Designing a nanobody against an actinomycete pyridoxamine 5'-phosphate oxidase

How does a binder grip a surface that is partly oily and partly charged? This site on pyridoxamine 5'-phosphate oxidase from Actinomycetes is built mainly from strands and loops, and it sets valines and a phenylalanine near aspartates and an arginine. The binder, a 117-residue nanobody, has to accommodate both kinds of chemistry.

Target sequence: MSVKVDLDRLSGTLADFTFAYLVTVGDDFRAHTVAVSPVLSGGTFDVGPVGNGTRRNTSAHPDVTLVWPPHDPGGHSLIVDGRGRVDGDAVTVTPVGAVLHRPAPT

Starting nanobody: QVQLQESGGGLVEAGGSLRLSCLGSGLISSLILAGWFRQAPGKEREFVASISGLGDVTNYADSVKGRFTISRDNAKNTVYLQMSSLKPEDTAVYYCAGVERLGGLVWGQGTQVTVSS

Predicted complex (target, then binder):
């Protein structure tokens, strides 16, 4: 189940989350995932330094995803779709959409 | 999940042109990356071209740069590969592929392109 999050409410929503994963894709169309601690400032996430592979993926395929796992078991993940940009060793992500996601109970 | 179906393959003489189409059965706007791969007999599947979700960033294998152009039309739910200056070494099955937002990879069934000398 996914619930849209307005981008102007991201600051408040982020208060319930701690760390994230940055998901990028390579030329082989395979996903690569790294743990990051993004900081939201001025509507843009500063993801901080990442490895060469993540930077190459982001430069080549700038549509990326940030995923914050739930703080507590059974809670929601925050998923932000964005446009990534490489600046030196670091990546920044401009959000284009966000949702809160929880697996359906079974 | 989007399903992908290629069309437009066929037999063409060297130096000729073809346009491949990849029609989605779900909205291709859900794909953060779309592209084309090809596989010649006895070879591994290789990357040909990719296009971003917005259509503004494209990438090409060195072997096709300047000859092939990828595009997408989200309103027609289609990804295109315009091939020109075709060579016999371009002979392959061409596959459309897409990546959904969390890394789900989908493939089409392929369309044969044969370039005669």
């Amino acid at each position: 189940m996914s619930v849209k999050v307005d981008l102007d409410r991201l600051s408040g929503t982020l208060a319930d989350f701690t760390f994230a994963y940055l998901v990028t894709v390579g030329d082989d169309f395979r996903a690569h995932t790294v743990a990051v601690s993004p900081v939201l400032s001025g509507g843009t996430f500063d993801v901080g330094p990442v490895g060469n592979g993540t930077r190459r993926n982001t430069s080549a395929h700038p549509d990326v995803t940030l995923v914050w796992p739930p703080h507590d078991p059974g809670g929601h993940s925050l998923i932000v779709d964005g446009r990534g940009r490489v600046d030196g060793d670091a990546v920044t992500v401009t959000p284009v959409g966000a949702v809160l996601h929880r697996p359906a109970p079974t | 999940q989007v399903q992908l179906q290629e069309s437009g393959g066929g037999l063409v003489e060297a130096g000729g042109s073809l346009r491949l189409s990849c029609l989605g059965s779900g909205l291709i706007s859900s794909l953060i990356l779309a592209g084309w791969f090809r596989q010649a007999p006895g070879k591994e599947r290789e990357f040909v071209a990719s296009i971003s979700g917005l259509g503004d960033v494209t990438n090409y294998a060195d072997s096709v740069k300047g000859r092939f152009t990828i595009s997408r039309d989200n309103a027609k739910n289609t990804v295109y590969l315009q091939m020109s200056s075709l060579k016999p070494e371009d002979t392959a099955v061409y596959y459309c592929a897409g990546v959904e937002r969390l890394g789900g990879l989908v493939w089409g069934q392929g369309t044969q392109v044969t370039v005669s000398s």

All structures here are modelled, and each effect on binding is a computed judgement of the modelled interface, not a measurement. Numbering runs sequentially along each chain, without an antibody scheme. Residues belong to the nanobody unless marked as the target's.

At the start, L33 in CDR1, F37 in the framework, S50 in CDR2, and A97, V99 and L105 in CDR3 gather around target F29. Nearby, D56 forms a salt bridge with target R83, and R101 forms another with target D81. Each candidate is made from the best design so far, the incumbent, and compared with it.

1. What happens when L33R, L54F and L105V are made together, one in each CDR? Prediction: affinity decreases sharply. R33 gains a hydrogen bond to target H61 and a salt bridge to target D63, but gives up the leucine's contact with target V25. F54 rests against target V96, and V105 still meets target F29. The new polar bonds may not repay the cost of putting a charge in an oily patch, though any of the substitutions could be responsible.

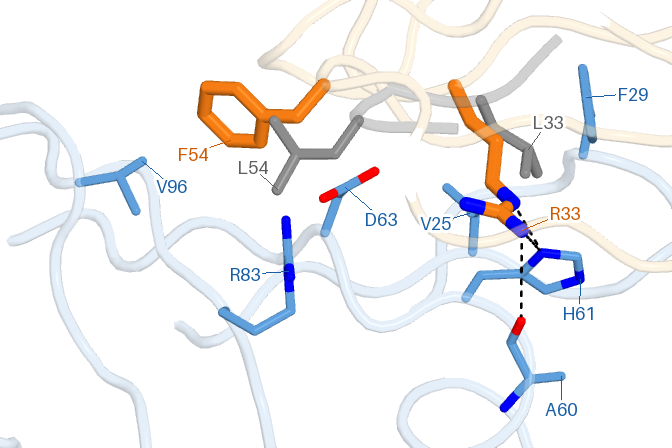
L33R and L54F near target V25, F29, H61, D63 and V96, with old side chains gray, new ones orange and target residues blue. Here and below, any dashes link polar atoms that lie close in one sampled model; the text goes by what most predictions agree on, which may be fewer bonds.

2. How do the larger side chains of I32Y, L33M and V99W fare? Prediction: affinity is essentially unchanged, and the incumbent stays. Y32 lies against target D63 and D81, where isoleucine only grazed the surface. M33 keeps the leucine's partners and adds target D63, while W99 covers target V25 and F29 as valine did. There seems to be room for this bulk, but no net reward.

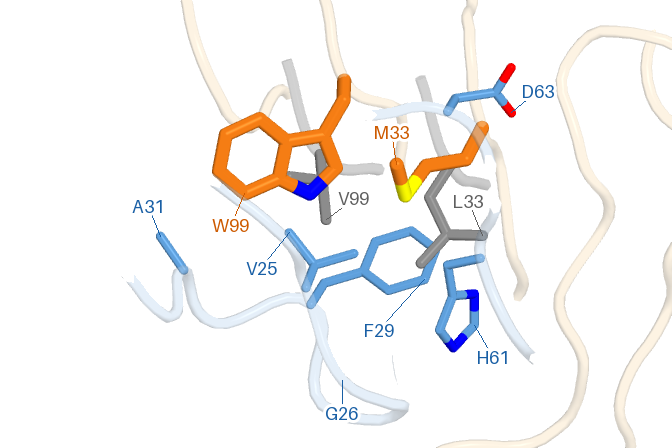
L33M and V99W with target V25, F29, H61 and D63.

3. What about two aromatic substitutions, L33Y and R101F? Prediction: affinity decreases. Y33 hydrogen-bonds to the backbone of target V23, D63 and T65, while F101 exchanges the salt bridge with target D81 for packing against target Y21 and V67. The nanobody shifts, and CDR2 loses its holds on target P62, D63 and R83. The new contacts apparently fail to replace the old ones.

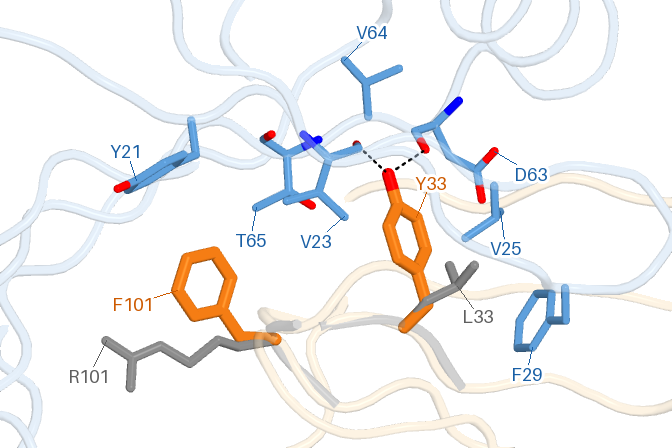
L33Y and R101F near target Y21, V23, D63 and T65, with the old binder laid onto the new pose.

4. What follows from D56S in CDR2 with V99P in CDR3? Prediction: affinity falls steeply, and the model cannot place the nanobody reliably. Serine lacks the charge that paired D56 with target R83. Proline restricts the backbone where V99 sat against target V25 and F29. Either could be damaging, but without a dependable pose this is conjecture.

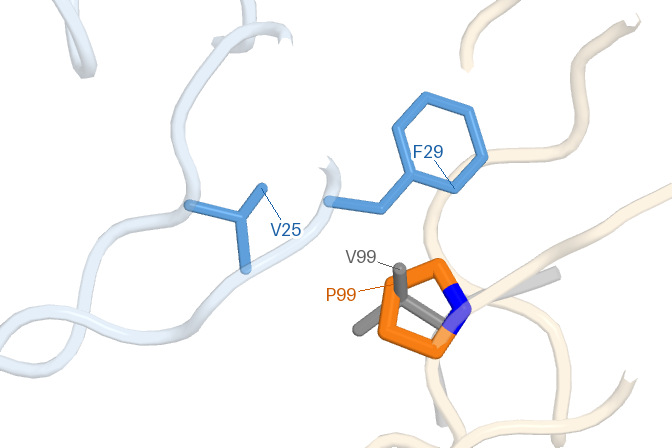
V99P with target V25 and F29, the variant laid onto the earlier design's pose.

5. What does G53S do by itself in CDR2? Prediction: affinity increases, and this candidate becomes the incumbent. Glycine offers target D63 only a backbone hydrogen bond. Serine keeps that bond and adds a second through its side chain. A hydroxyl is a natural donor to a carboxylate, which probably explains the gain.

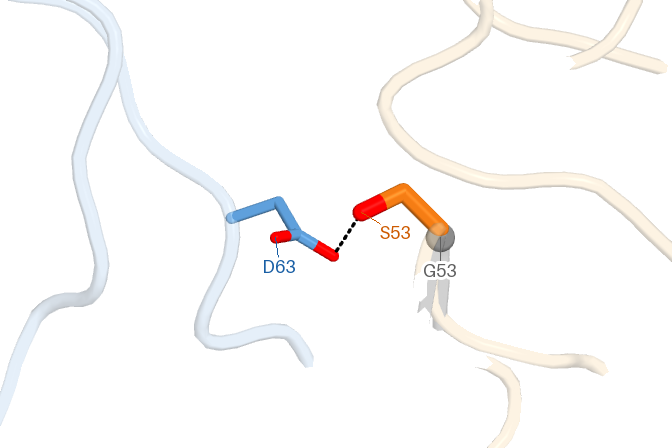
G53S beside target D63.

6. How does the new incumbent respond to S53D, N59G and V99I? Prediction: a large decrease in affinity. D53 retains the backbone bond but sets a negative charge beside target D63. G59 loses the asparagine's hydrogen bond to the backbone of target A60, while I99 preserves the packing against target V25 and F29. Repulsion and the missing bond are plausible causes, though neither is tested alone.

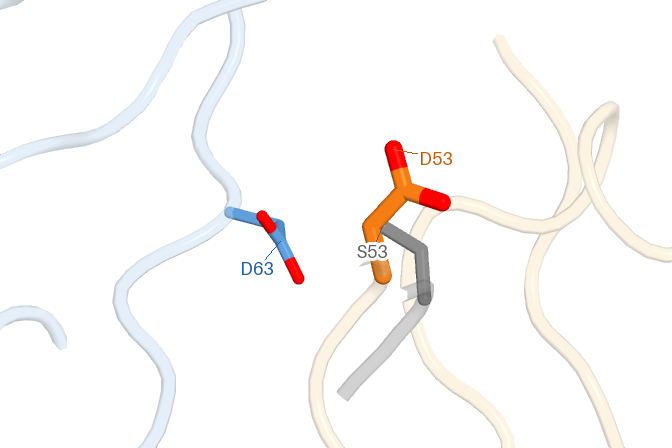
S53D beside target D63.

7. What is the effect of V99G and L105I, both in CDR3? Prediction: affinity goes down. I105 still meets target F29, but G99 hardly reaches that ring and leaves target V25. L33 also loses target V25, and a hydrogen bond that the incumbent makes from the R101 backbone to target T65 disappears. Removing the valine probably leaves the hydrophobic patch poorly covered.

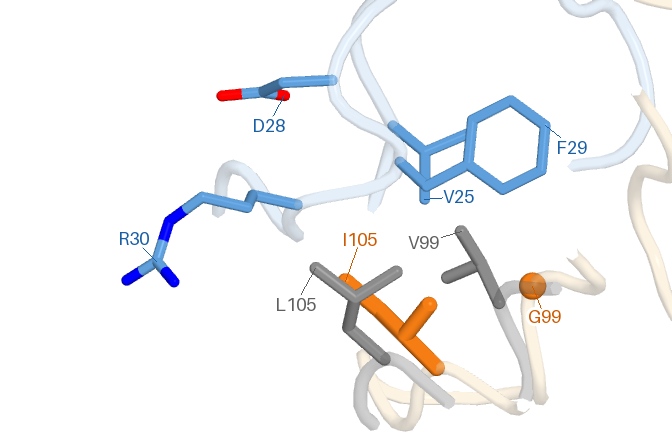
L105I and V99G near target V25, D28 and F29.

8. Where does pairing G98R with L102I lead? Prediction: affinity decreases. G98 brushed target F29, whereas R98 finds no lasting partner, and I102 contacts target I79 just as leucine did. Elsewhere a few contacts form, including a hydrogen bond from S53 to target R83, but I32 leaves target D63 and R101 loses its bond to target T65. The contacts give no clear single cause.

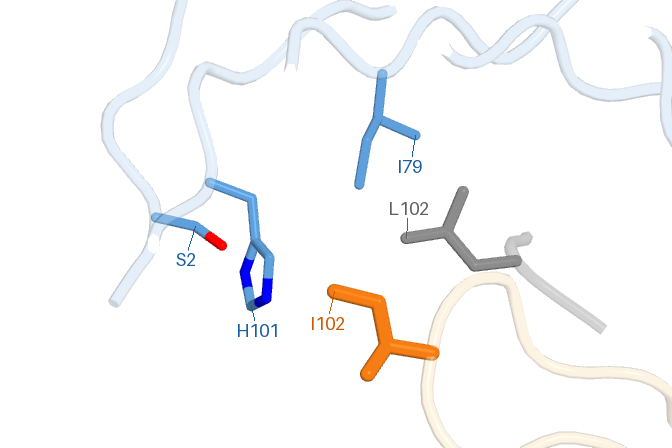
L102I near target S2, I79 and H101, with the old binder laid onto the new pose.

9. What comes of combining L33M, S52A and R101E? Prediction: affinity drops sharply. E101 touches target I79 but loses the arginine's links to target D81 and T65. The pose shifts: M33 leaves target V25 and H61, A52 meets target D81, and S53 loses both bonds to target D63. Since M33 was tolerated in candidate 2, reversing the charge that faced an aspartate is the stronger suspect.

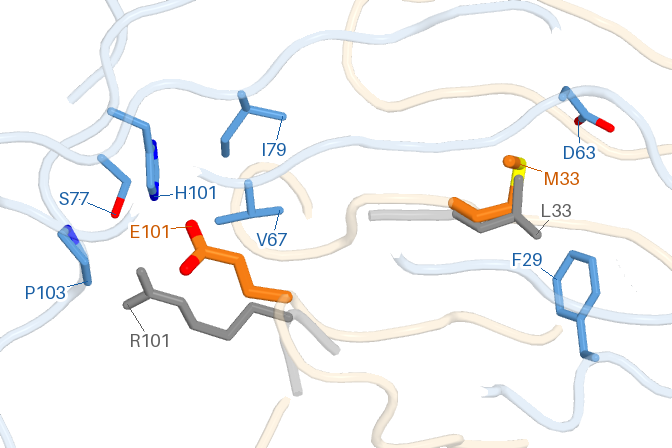
R101E and L33M near target F29, D63, V67 and I79, with the old binder laid onto the new pose.

10. How does L33N alone change things in CDR1? Prediction: affinity decreases. Leucine packs against target V25, F29 and H61, while asparagine keeps only the phenylalanine. The bond from R101 to target T65 goes too. The two side chains are of broadly similar size, so the result suggests that a polar amide suits this patch poorly.

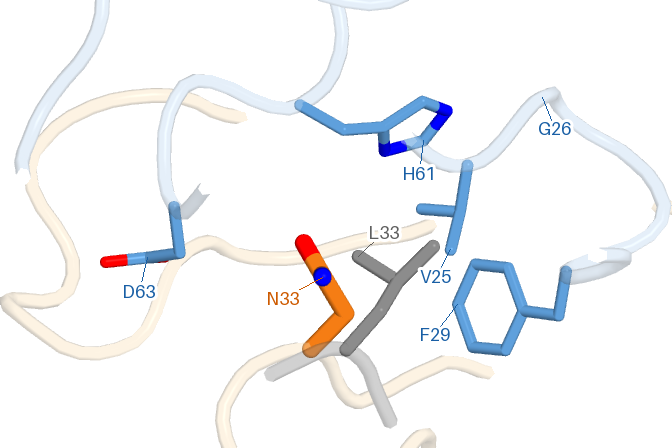
L33N with target V25, F29, H61 and D63.

11. What do S30D in CDR1 and L54I in CDR2 bring? Prediction: affinity rises, and both substitutions are carried forward. Position 30 has no stable contact with the target before or after, and I54 leans on target R83 as leucine did. The contacts do not explain the gain, and neither substitution can be credited separately.

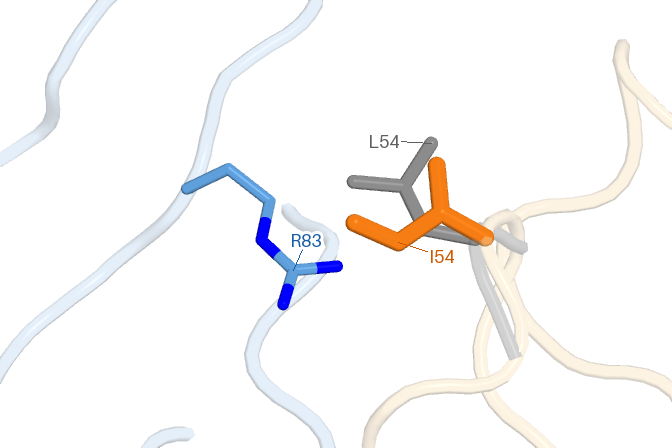
L54I beside target R83.

12. What happens with L33V, S53R and G104N together? Prediction: affinity increases, so all three enter the incumbent. V33 gives up target H61 but still covers target V25 and F29, although framework F47 loses contact with that ring. R53 keeps the backbone bond to target D63 and replaces the serine's side-chain bond with a salt bridge. Position 104 remains without a steady partner. The charge pair is an attractive explanation, but it is not isolated.

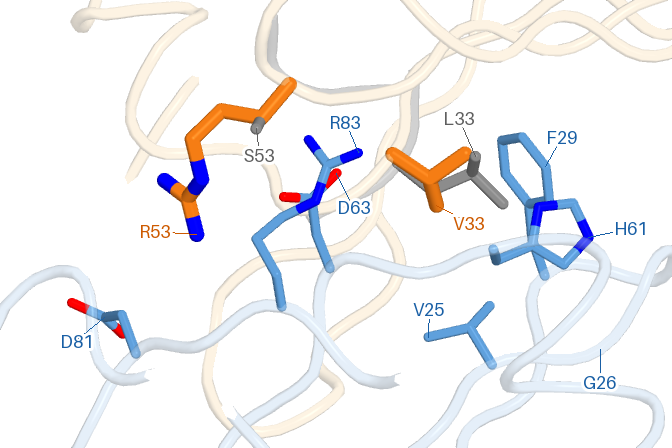
L33V and S53R near target V25, F29, H61, D63 and R83.

13. What does L105V, seen in candidate 1, do on its own? Prediction: affinity declines. The shorter side chain still touches target F29, but V33 loses target V25. Leucine's extra reach may help seat the whole hydrophobic cluster, so keeping a contact need not mean keeping its quality.

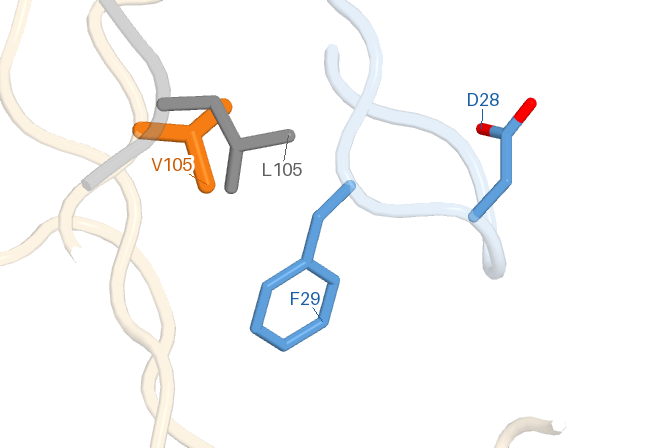
L105V with target D28 and F29.

14. How do S52D, V99A and L105F work as a set? Prediction: affinity decreases greatly. Where serine made only glancing contact, D52 packs against target P62 and pairs with target R83, but it also approaches the like charge of target D63. R53 comes close to target R83, another like-charge pair. F105 stays on target F29, while A99 scarcely reaches it, and positions 33 and 99 both lose target V25. Repulsion and thinner packing may together outweigh the new salt bridge.

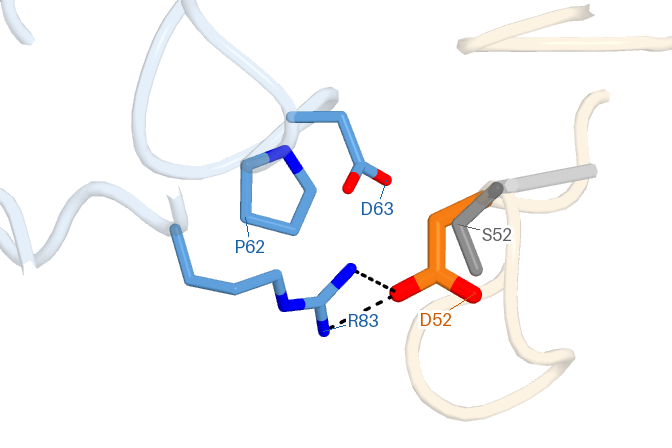
S52D with target P62, D63 and R83.

15. What is the result of I32H in CDR1 with A97W in CDR3? Prediction: affinity falls sharply, and no trustworthy pose emerges. In the incumbent, I32 rests on target D63 and the small A97 sits against target F29. Position 32 accepted a ring in candidate 2, so crowding by tryptophan seems the likelier problem, though that remains a guess.

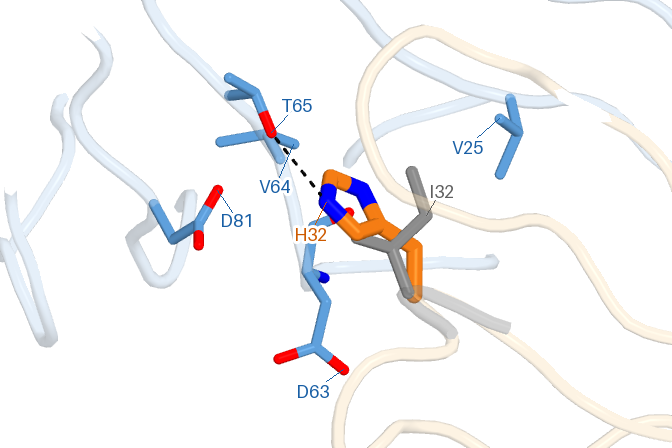
I32H near target V25, D63, T65 and D81.

16. What does G103F do to CDR3? Prediction: affinity decreases. Glycine only skims target V23 and A31, whereas phenylalanine packs against both, plus target V25 and T65. However, V33 loses target V25, R101 loses its bond to target T65, and R53 nears the like charge of target R83. The ring seems to win its contacts at the expense of existing ones.

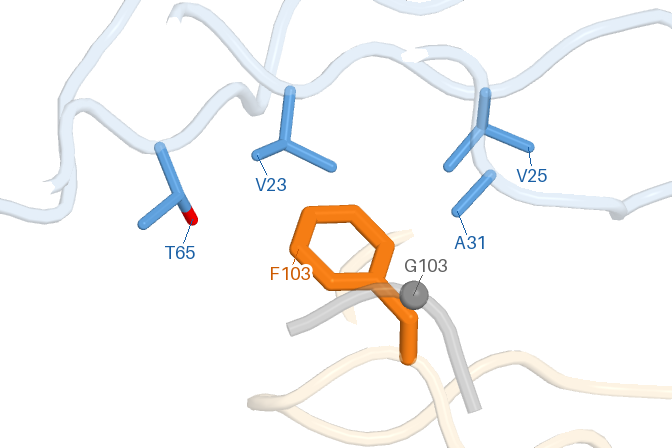
G103F with target V23, V25, A31 and T65.

17. What follows from D30R and L31I, neighbors in CDR1? Prediction: affinity is lower. Neither position holds the target steadily before or after. V33 gains target H61 and L102 gains target T65, while the R101 backbone bond to that threonine is lost. An indirect effect of loop shape or overall charge is possible, but the contacts do not settle it.

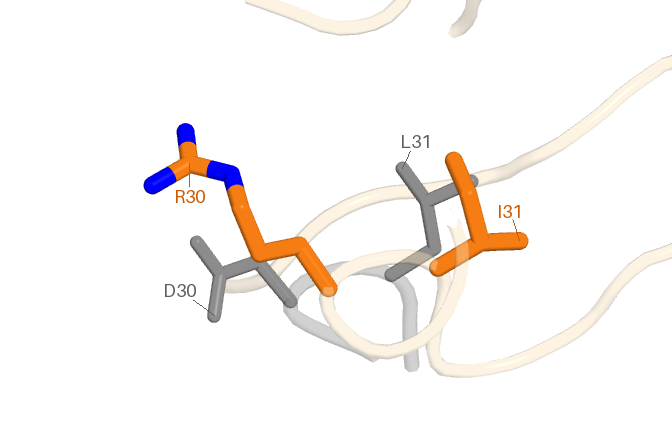
D30R and L31I, with no target residue close enough to be drawn.

18. How do the conservative substitutions S50T and R101K fare? Prediction: affinity decreases. T50 keeps target F29 and adds target H61. K101 preserves the salt bridge with target D81 but lacks the arginine's packing against target I79 and its backbone bond to target T65. Position 101 may need arginine's shape as well as its charge, although T50 could share the blame.

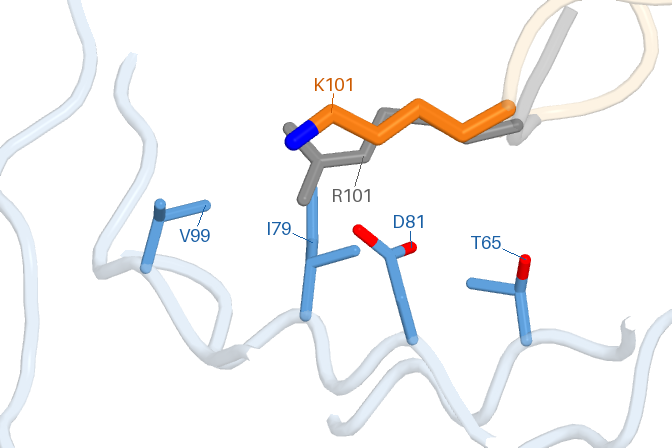
R101K with target T65, I79, D81 and V99.

The best design overall is candidate 12, which carries S30D, L33V, G53R, L54I and G104N relative to the start. Its predicted affinity is far higher than the starting nanobody's, and its interface is modelled with confidence.

Final nanobody: QVQLQESGGGLVEAGGSLRLSCLGSGLISDLIVAGWFRQAPGKEREFVASISRIGDVTNYADSVKGRFTISRDNAKNTVYLQMSSLKPEDTAVYYCAGVERLGNLVWGQGTQVTVSS

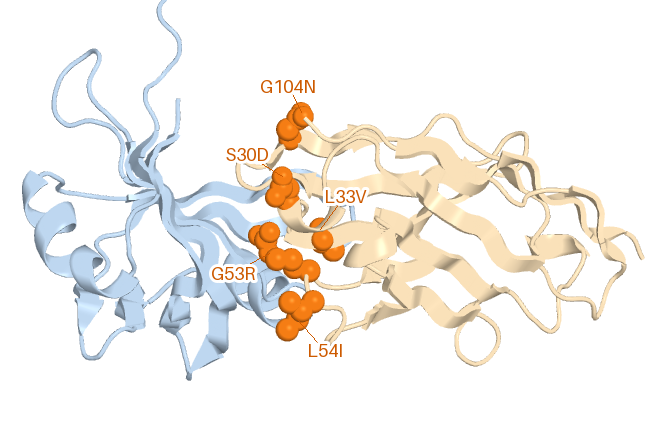
The final complex, with the target pale blue, the nanobody pale orange and side chains that differ from the start as orange spheres.

What does this target want from a binder? The predictions favor a close-fitting, mostly hydrophobic cluster around target F29 and V25: valine or leucine at 33, valine or a larger nonpolar residue at 99, and leucine at 105, supported by F37, S50 and a small A97. Beside it they favor complementary polar groups: serine or arginine at 53 for target D63, aspartate at 56 for target R83, asparagine at 59 for the backbone of target A60, and arginine at 101 for target D81, T65 and I79. I32, V57 and L102 complete the rim against target D63, P62 and I79, respectively.

Single substitutions argue against asparagine at 33, valine at 105 and phenylalanine at 103. With less certainty, since they come in combinations, the predictions also disfavor acids at 52, 53 or 101, glycine, alanine or proline at 99, and tryptophan at 97. Throughout, they suggest that a new contact is seldom worth having if it unsettles the hydrophobic cluster or the polar bonds around it.